Student: The target is a thioesterase from Halobacteriovorax: MDRVKFKIQGRTFFSWSLELHVEHMNYGNHLANDKVLTLCHEARVRWLRENNHTELDIDGKALIQADAMIMYKSQGYVGDSIQIDLSLGEFNSKSFSLYYSISNTESGAEIARVKTALLFFDYQTQSITSASSSFLDYLKEIKEREL

The starting design is a 65-residue minibinder: DDDFPLVAFEKDGRWHIFNYLTGRLALYPADAKVTVSDSDDYRIVRVYLPDEPLPDVFIAPKKLN

A model of the two together, with the target as the first chain:
Amino acid sequence: MDRVKFKIQGRTFFSWSLELHVEHMNYGNHLANDKVLTLCHEARVRWLRENNHTELDIDGKALIQADAMIMYKSQGYVGDSIQIDLSLGEFNSKSFSLYYSISNTESGAEIARVKTALLFFDYQTQSITSASSSFLDYLKEIKEREL
Amino acid sequence: DDDFPLVAFEKDGRWHIFNYLTGRLALYPADAKVTVSDSDDYRIVRVYLPDEPLPDVFIAPKKLN
């Protein structure tokens, strides 16, 4: 057990598709590492918006990213049609993890897997806080829909 | 700067990639190539395994924001 690689856990509860553009590329004409996280961030914001939330306001609580782990699987290129699938990982009153599966929708190839740790945060006190009971119930519902 | 919660160190022939704020730990064999890149706000740890062309990447901020 010298290496621990995560596998996507849970069922996809949200997806976002886009076409890769030149702004997403690095010098080697493939998807840049920092752009993978930016795309995952966009997907998370879109999910929150669909549920009438923002990262600054989830029932009065903010959301911040505490860390990320990225497993690159293959390259992405200009013009690729990609999809980012979100699934819910572990959660408690103060935090949750999201998994992101990034794939090419035409070939089916996996481009990357991402896991982020997210914390509920109070910017006025500059401290970790607890999510609302409503939002925790929502996360519980997502988890309970998994087979 | 010693304030980053994400640390990479070798112990007992294994690389430890550890975030003491989140409790996340990943272990890699000694023949992994590990690089650390720091900005003012973020640390990035890249782990390259011998027969894999693409690294695993860990990213964490210096402080919560």

Where do they meet?

Tutor: All structures and outcomes here are computed, with no experiment behind them. Binder V57 and I59, on strand 6, form backbone hydrogen bonds with target I70 and A68. Binder N19, T22 and R24 gather around target D67, while binder L64 rests on a hydrophobic patch. Acidic binder residues pair with target R3 and K5.

Student: Is the I59->V variant likely to gain or lose affinity?

Tutor: Likely neither, so the starting design remains the current lead. Valine keeps the packing on target L37 and the backbone bond to A68, although salt bridges to target K5 are lost elsewhere.

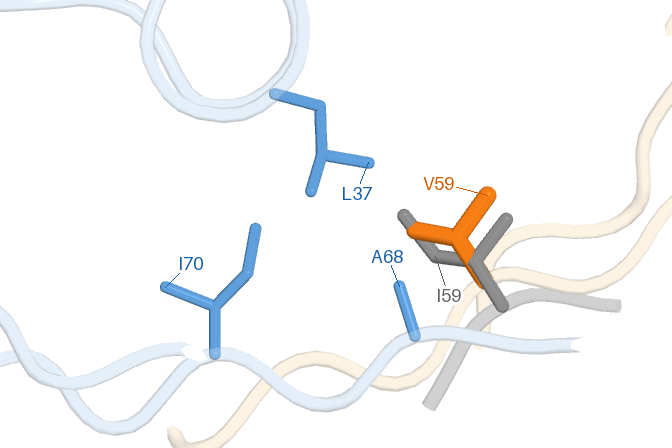
I59->V beside target L37, A68 and I70, with the old side chain gray, the new one orange and target residues blue. Each close-up shows one of several predicted models, with close polar atoms joined by dashes; the discussion ignores those that don't recur across predictions.

Student: Suppose I claim N65->H makes a better binder. Do you agree?

Tutor: I disagree; it's predicted to be about equal, and N65 stays. This terminal residue only grazes the target, at I64 and Y123 as asparagine, or F121 and Y123 as histidine.

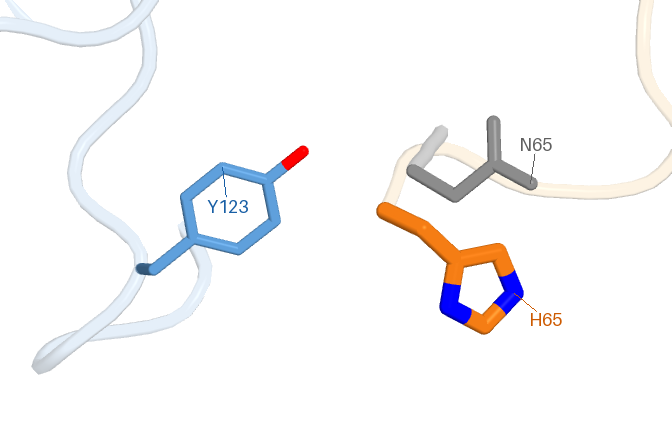
N65->H beside target Y123.

Student: Does L49->V enhance affinity over the current lead?

Tutor: No, predicted affinity is comparable, so it isn't kept. Either side chain lies against target R3 from this binder loop.

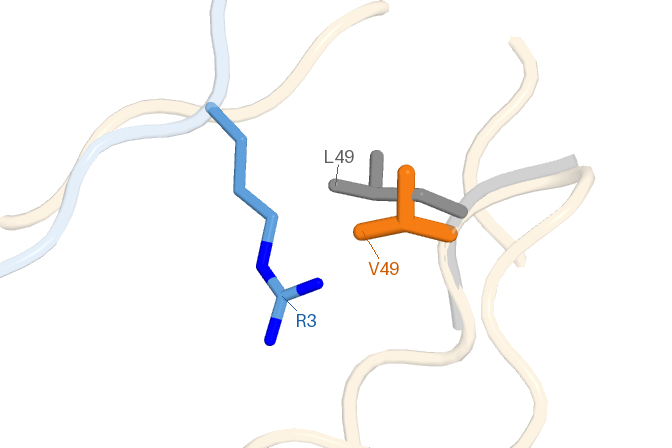
L49->V beside target R3.

Student: Is binding worse or better with A60->K?

Tutor: Far worse, by prediction. Binder A60 sits against target D67 in the paired strand. The variant can't be placed reliably, so crowding is only a possible explanation.

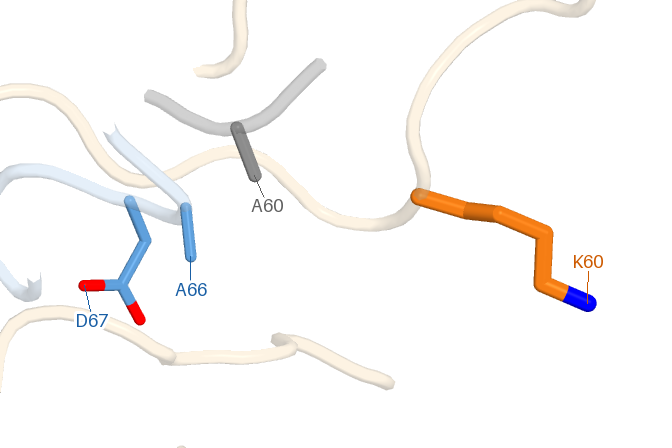
A60->K laid onto the earlier design's pose, near target A66 and D67.

Student: Should V57->F gain or lose affinity?

Tutor: It's likely to lose affinity. Phenylalanine keeps valine's backbone bond and its packing on target I70 and Y72, and also reaches N33. Those contacts don't explain the loss.

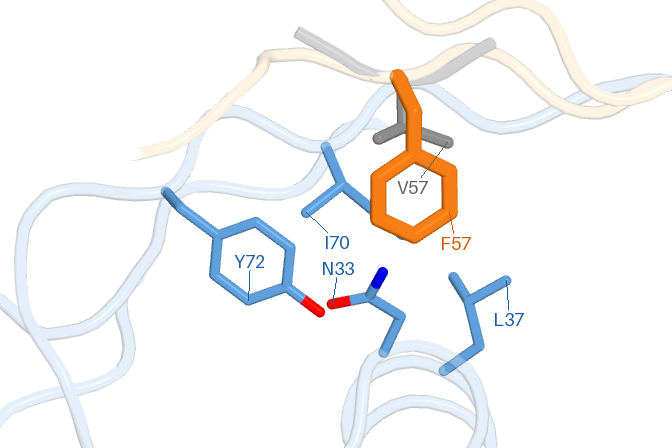
V57->F among target N33, L37, I70 and Y72.

Student: Would you agree that A60->Y binds better?

Tutor: No, it's predicted to bind far worse. A large ring replaces the methyl that meets target D67, and no dependable binding arrangement emerges. Space again seems limiting.

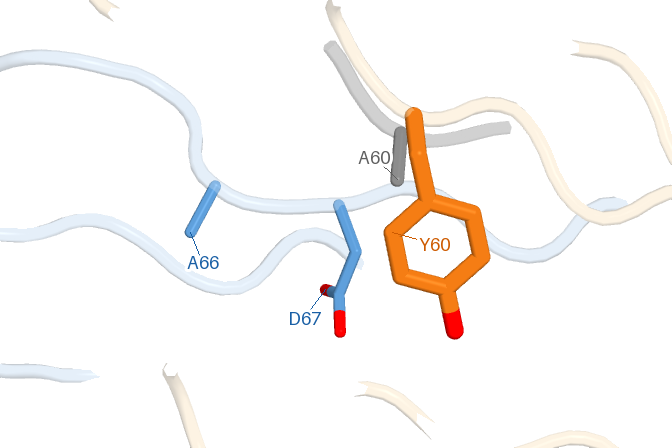
A60->Y near target A66 and D67.

Student: Is affinity enhanced by Y28->W?

Tutor: No, predicted affinity is diminished. The tyrosine, on binder strand 3, leans on target R3. The variant's placement is uncertain, leaving the cause unclear.

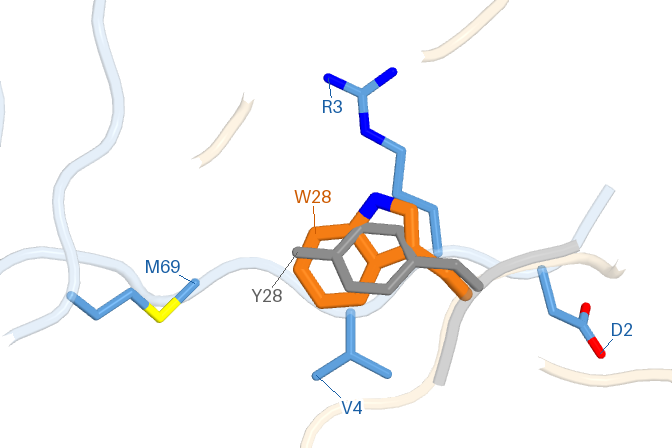
Y28->W with target D2, R3, V4 and M69.

Student: Worse or better with L54->Y?

Tutor: Better in the prediction, and it becomes the current lead. Leucine in this loop touches target Y72 and S74, whereas tyrosine touches Y72 and K73. Its ring may offer a broader surface to the target's aromatic ring and lysine chain.

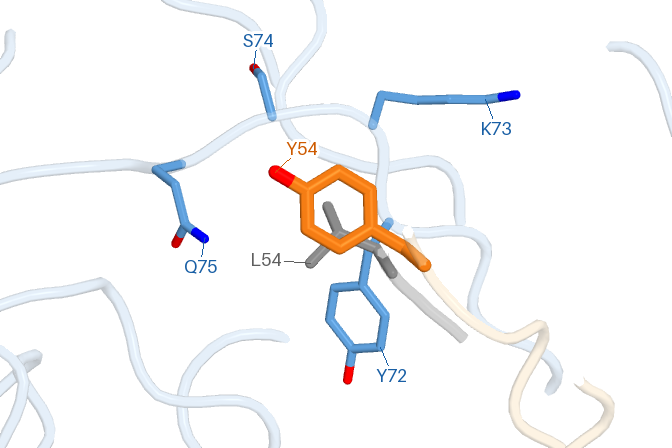
L54->Y beside target Y72, K73, S74 and Q75.

Student: How do you assess V57->W: affinity gained or lost?

Tutor: Likely lost. Tryptophan holds on to target I70 and adds N33, but gives up Y72, and binder L64 loses some packing. Both aromatics fare worse than valine, suggesting this strand position suits a compact side chain.

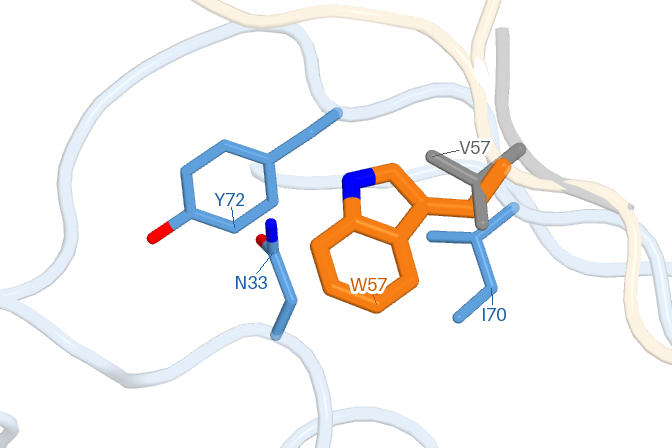
V57->W among target N33, I70 and Y72.

Student: My next claim is that P61->K beats the current lead. Agree or disagree?

Tutor: Disagree; modelled binding is worse. Either residue only brushes target Q65 and A66, but binder A60 loses its contact with target D67. Proline may help shape this end of strand 6.

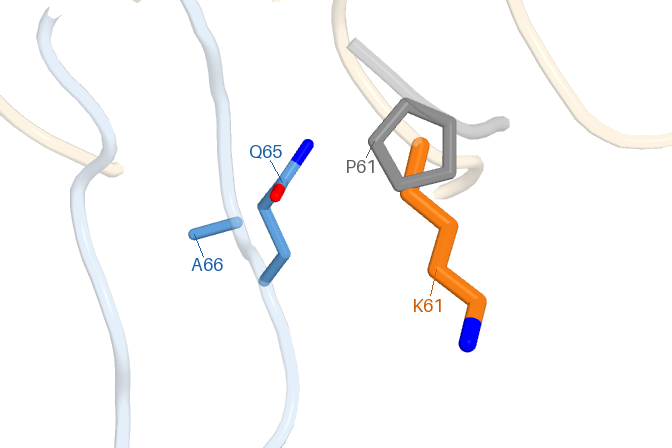
P61->K near target Q65 and A66.

Student: Does Y54->W show enhanced affinity?

Tutor: No, it's computed to be comparable, so tyrosine stays. Tryptophan extends the contact from target Y72 and K73 to S74 and Q75, while binder L64 trades target A66 and L119 for F121. Wider local contact needn't improve the whole interface.

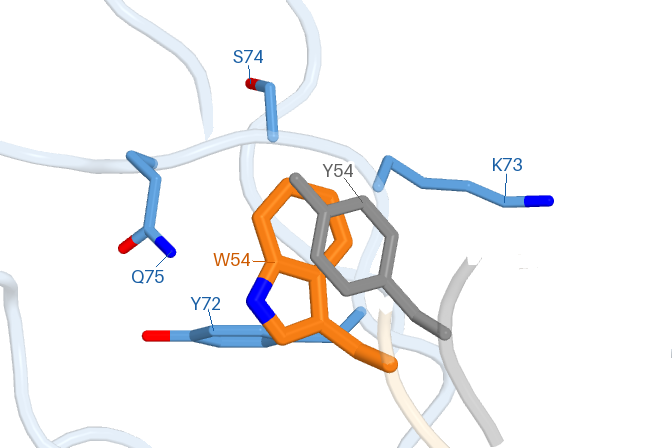
Y54->W beside target Y72, K73, S74 and Q75.

Student: Does Y54->D make binding worse or better?

Tutor: Worse, as modelled. Aspartate retains target Y72 but loses K73, despite their opposite charges. That suggests the position benefits from aromatic surface.

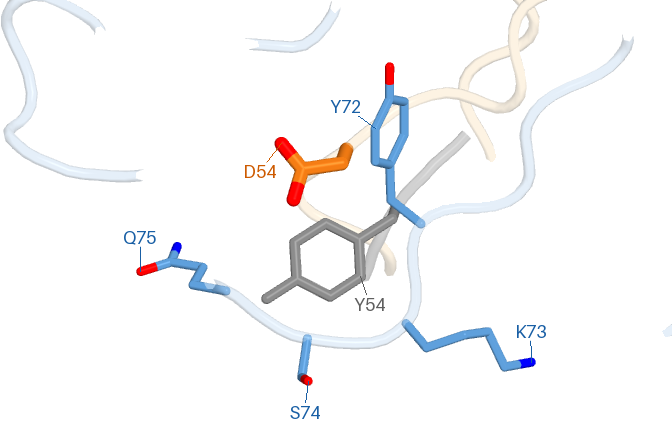
Y54->D beside target Y72, K73, S74 and Q75.

Student: Is A60->R likely to gain or lose affinity?

Tutor: Likely to lose a great deal. Arginine could in principle pair with target D67, which alanine touches, yet no convincing complex emerges. Lysine, tyrosine and arginine share bulk, the probable problem.

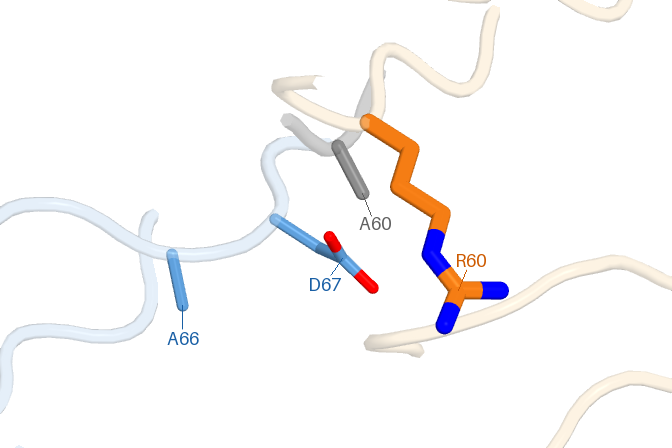
A60->R near target A66 and D67.

Student: Say I call P55->I a better binder. Agreed?

Tutor: No, it's expected to bind worse. This loop proline skims target I70 and Y72, and isoleucine adds only a faint touch on M71. Neighboring binder D56 loses its salt bridge to target K5, so proline may be positioning it.

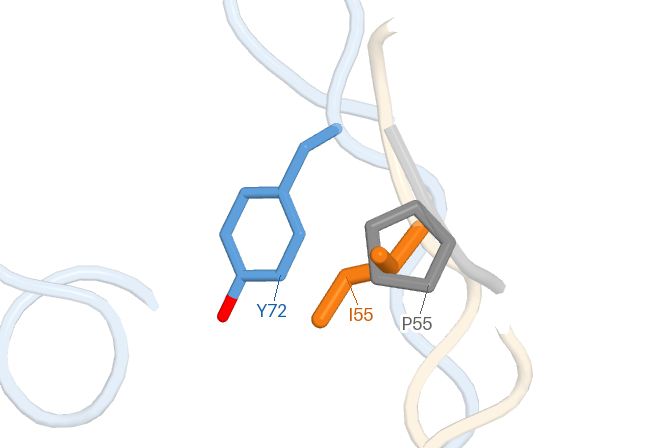
P55->I near target Y72.

Student: Does the mutation R24->L enhance affinity?

Tutor: Yes, predicted affinity is greatly enhanced, making this the current lead. Arginine on strand 3 forms a salt bridge with target D67, but also sits near positively charged target K115. Leucine makes no lasting target contact. Meanwhile, binder N19 gains a hydrogen bond to the target A66 backbone, and binder L25 settles against target D67. Relief of repulsion or crowding may outweigh the lost bridge.

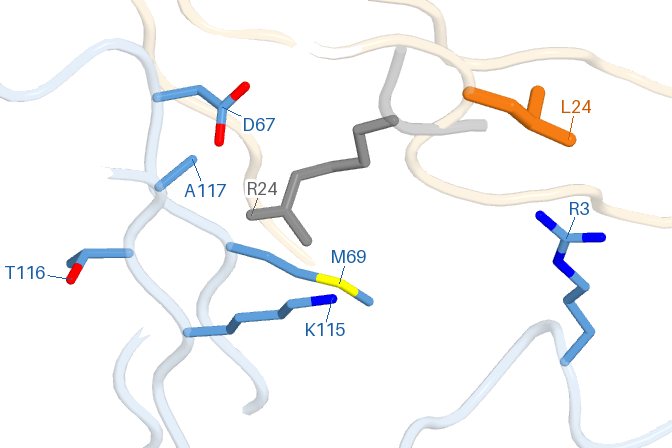
R24->L with target D67, M69, K115 and A117.

Student: Is binding worse or better with L49->D?

Tutor: Predicted binding is better, and this becomes the current lead. Leucine by now only grazes target K5, while aspartate lies against target R3 and forms a salt bridge with it. Complementary charge plausibly explains the gain, even though binder E52 loses its bridge to target K5.

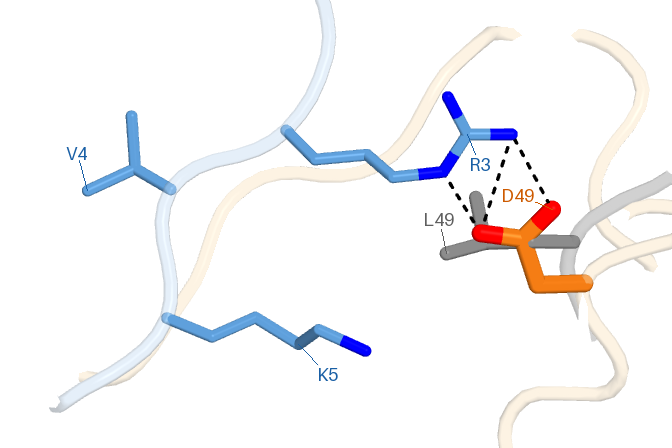
L49->D beside target R3, V4 and K5.

Student: And would D49->G gain or lose affinity?

Tutor: It's likely to lose affinity, so aspartate stays. Glycine hardly reaches target R3, and the salt bridges to it from binder D49 and D51 both disappear. Binder E52 pairs with that arginine instead, apparently without making up the difference.

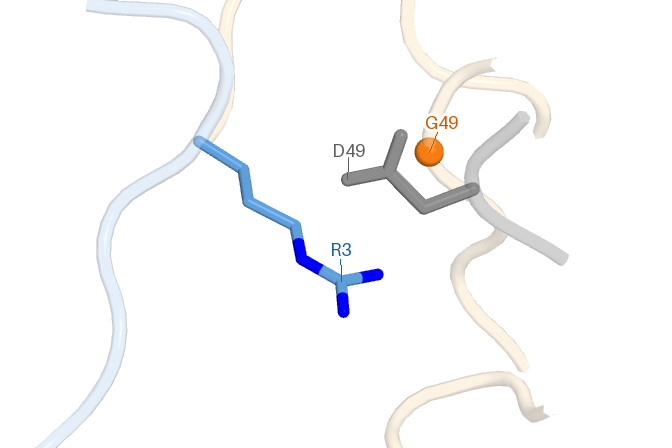
D49->G beside target R3.

Student: Which design comes out best across the trials?

Tutor: The one carrying R24->L/L49->D/L54->Y, with a confidently modelled interface and far better predicted binding than the start: DDDFPLVAFEKDGRWHIFNYLTGLLALYPADAKVTVSDSDDYRIVRVYDPDEPYPDVFIAPKKLN

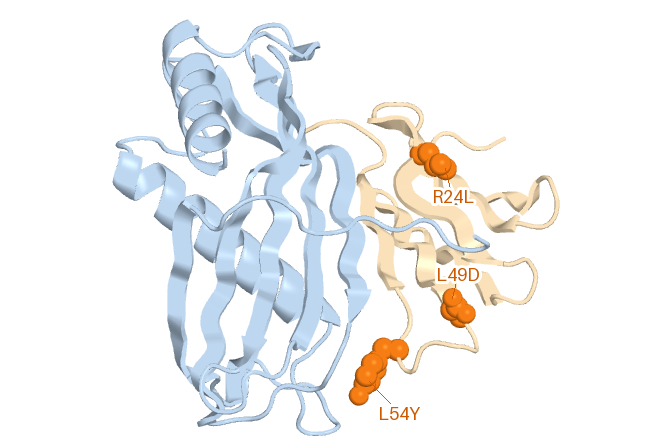
The final complex, with the target pale blue, the binder pale orange and the side chains changed by R24->L/L49->D/L54->Y as orange spheres.

Student: What does this target want from a binder?

Tutor: The predictions favor a strand paired with target A68 and I70, carrying compact side chains: valine at binder position 57, isoleucine or valine at 59, and alanine at 60. Around it, they favor an aromatic at binder 54 against target Y72 and K73, aspartate at binder 49 facing target R3, and neutral leucine over arginine at binder 24, near target K115.

The best design also keeps hydrogen bonds from binder N19 and T22 to target D67, and binder L64 against target I64, L119, F121 and I128, though no trial tests those binder positions.

Above all, the predictions disfavor bulk at binder position 60. They also argue against aromatics at 57, tryptophan at 28, aspartate at 54, glycine at 49, and replacing the prolines at 55 and 61 with isoleucine and lysine, respectively.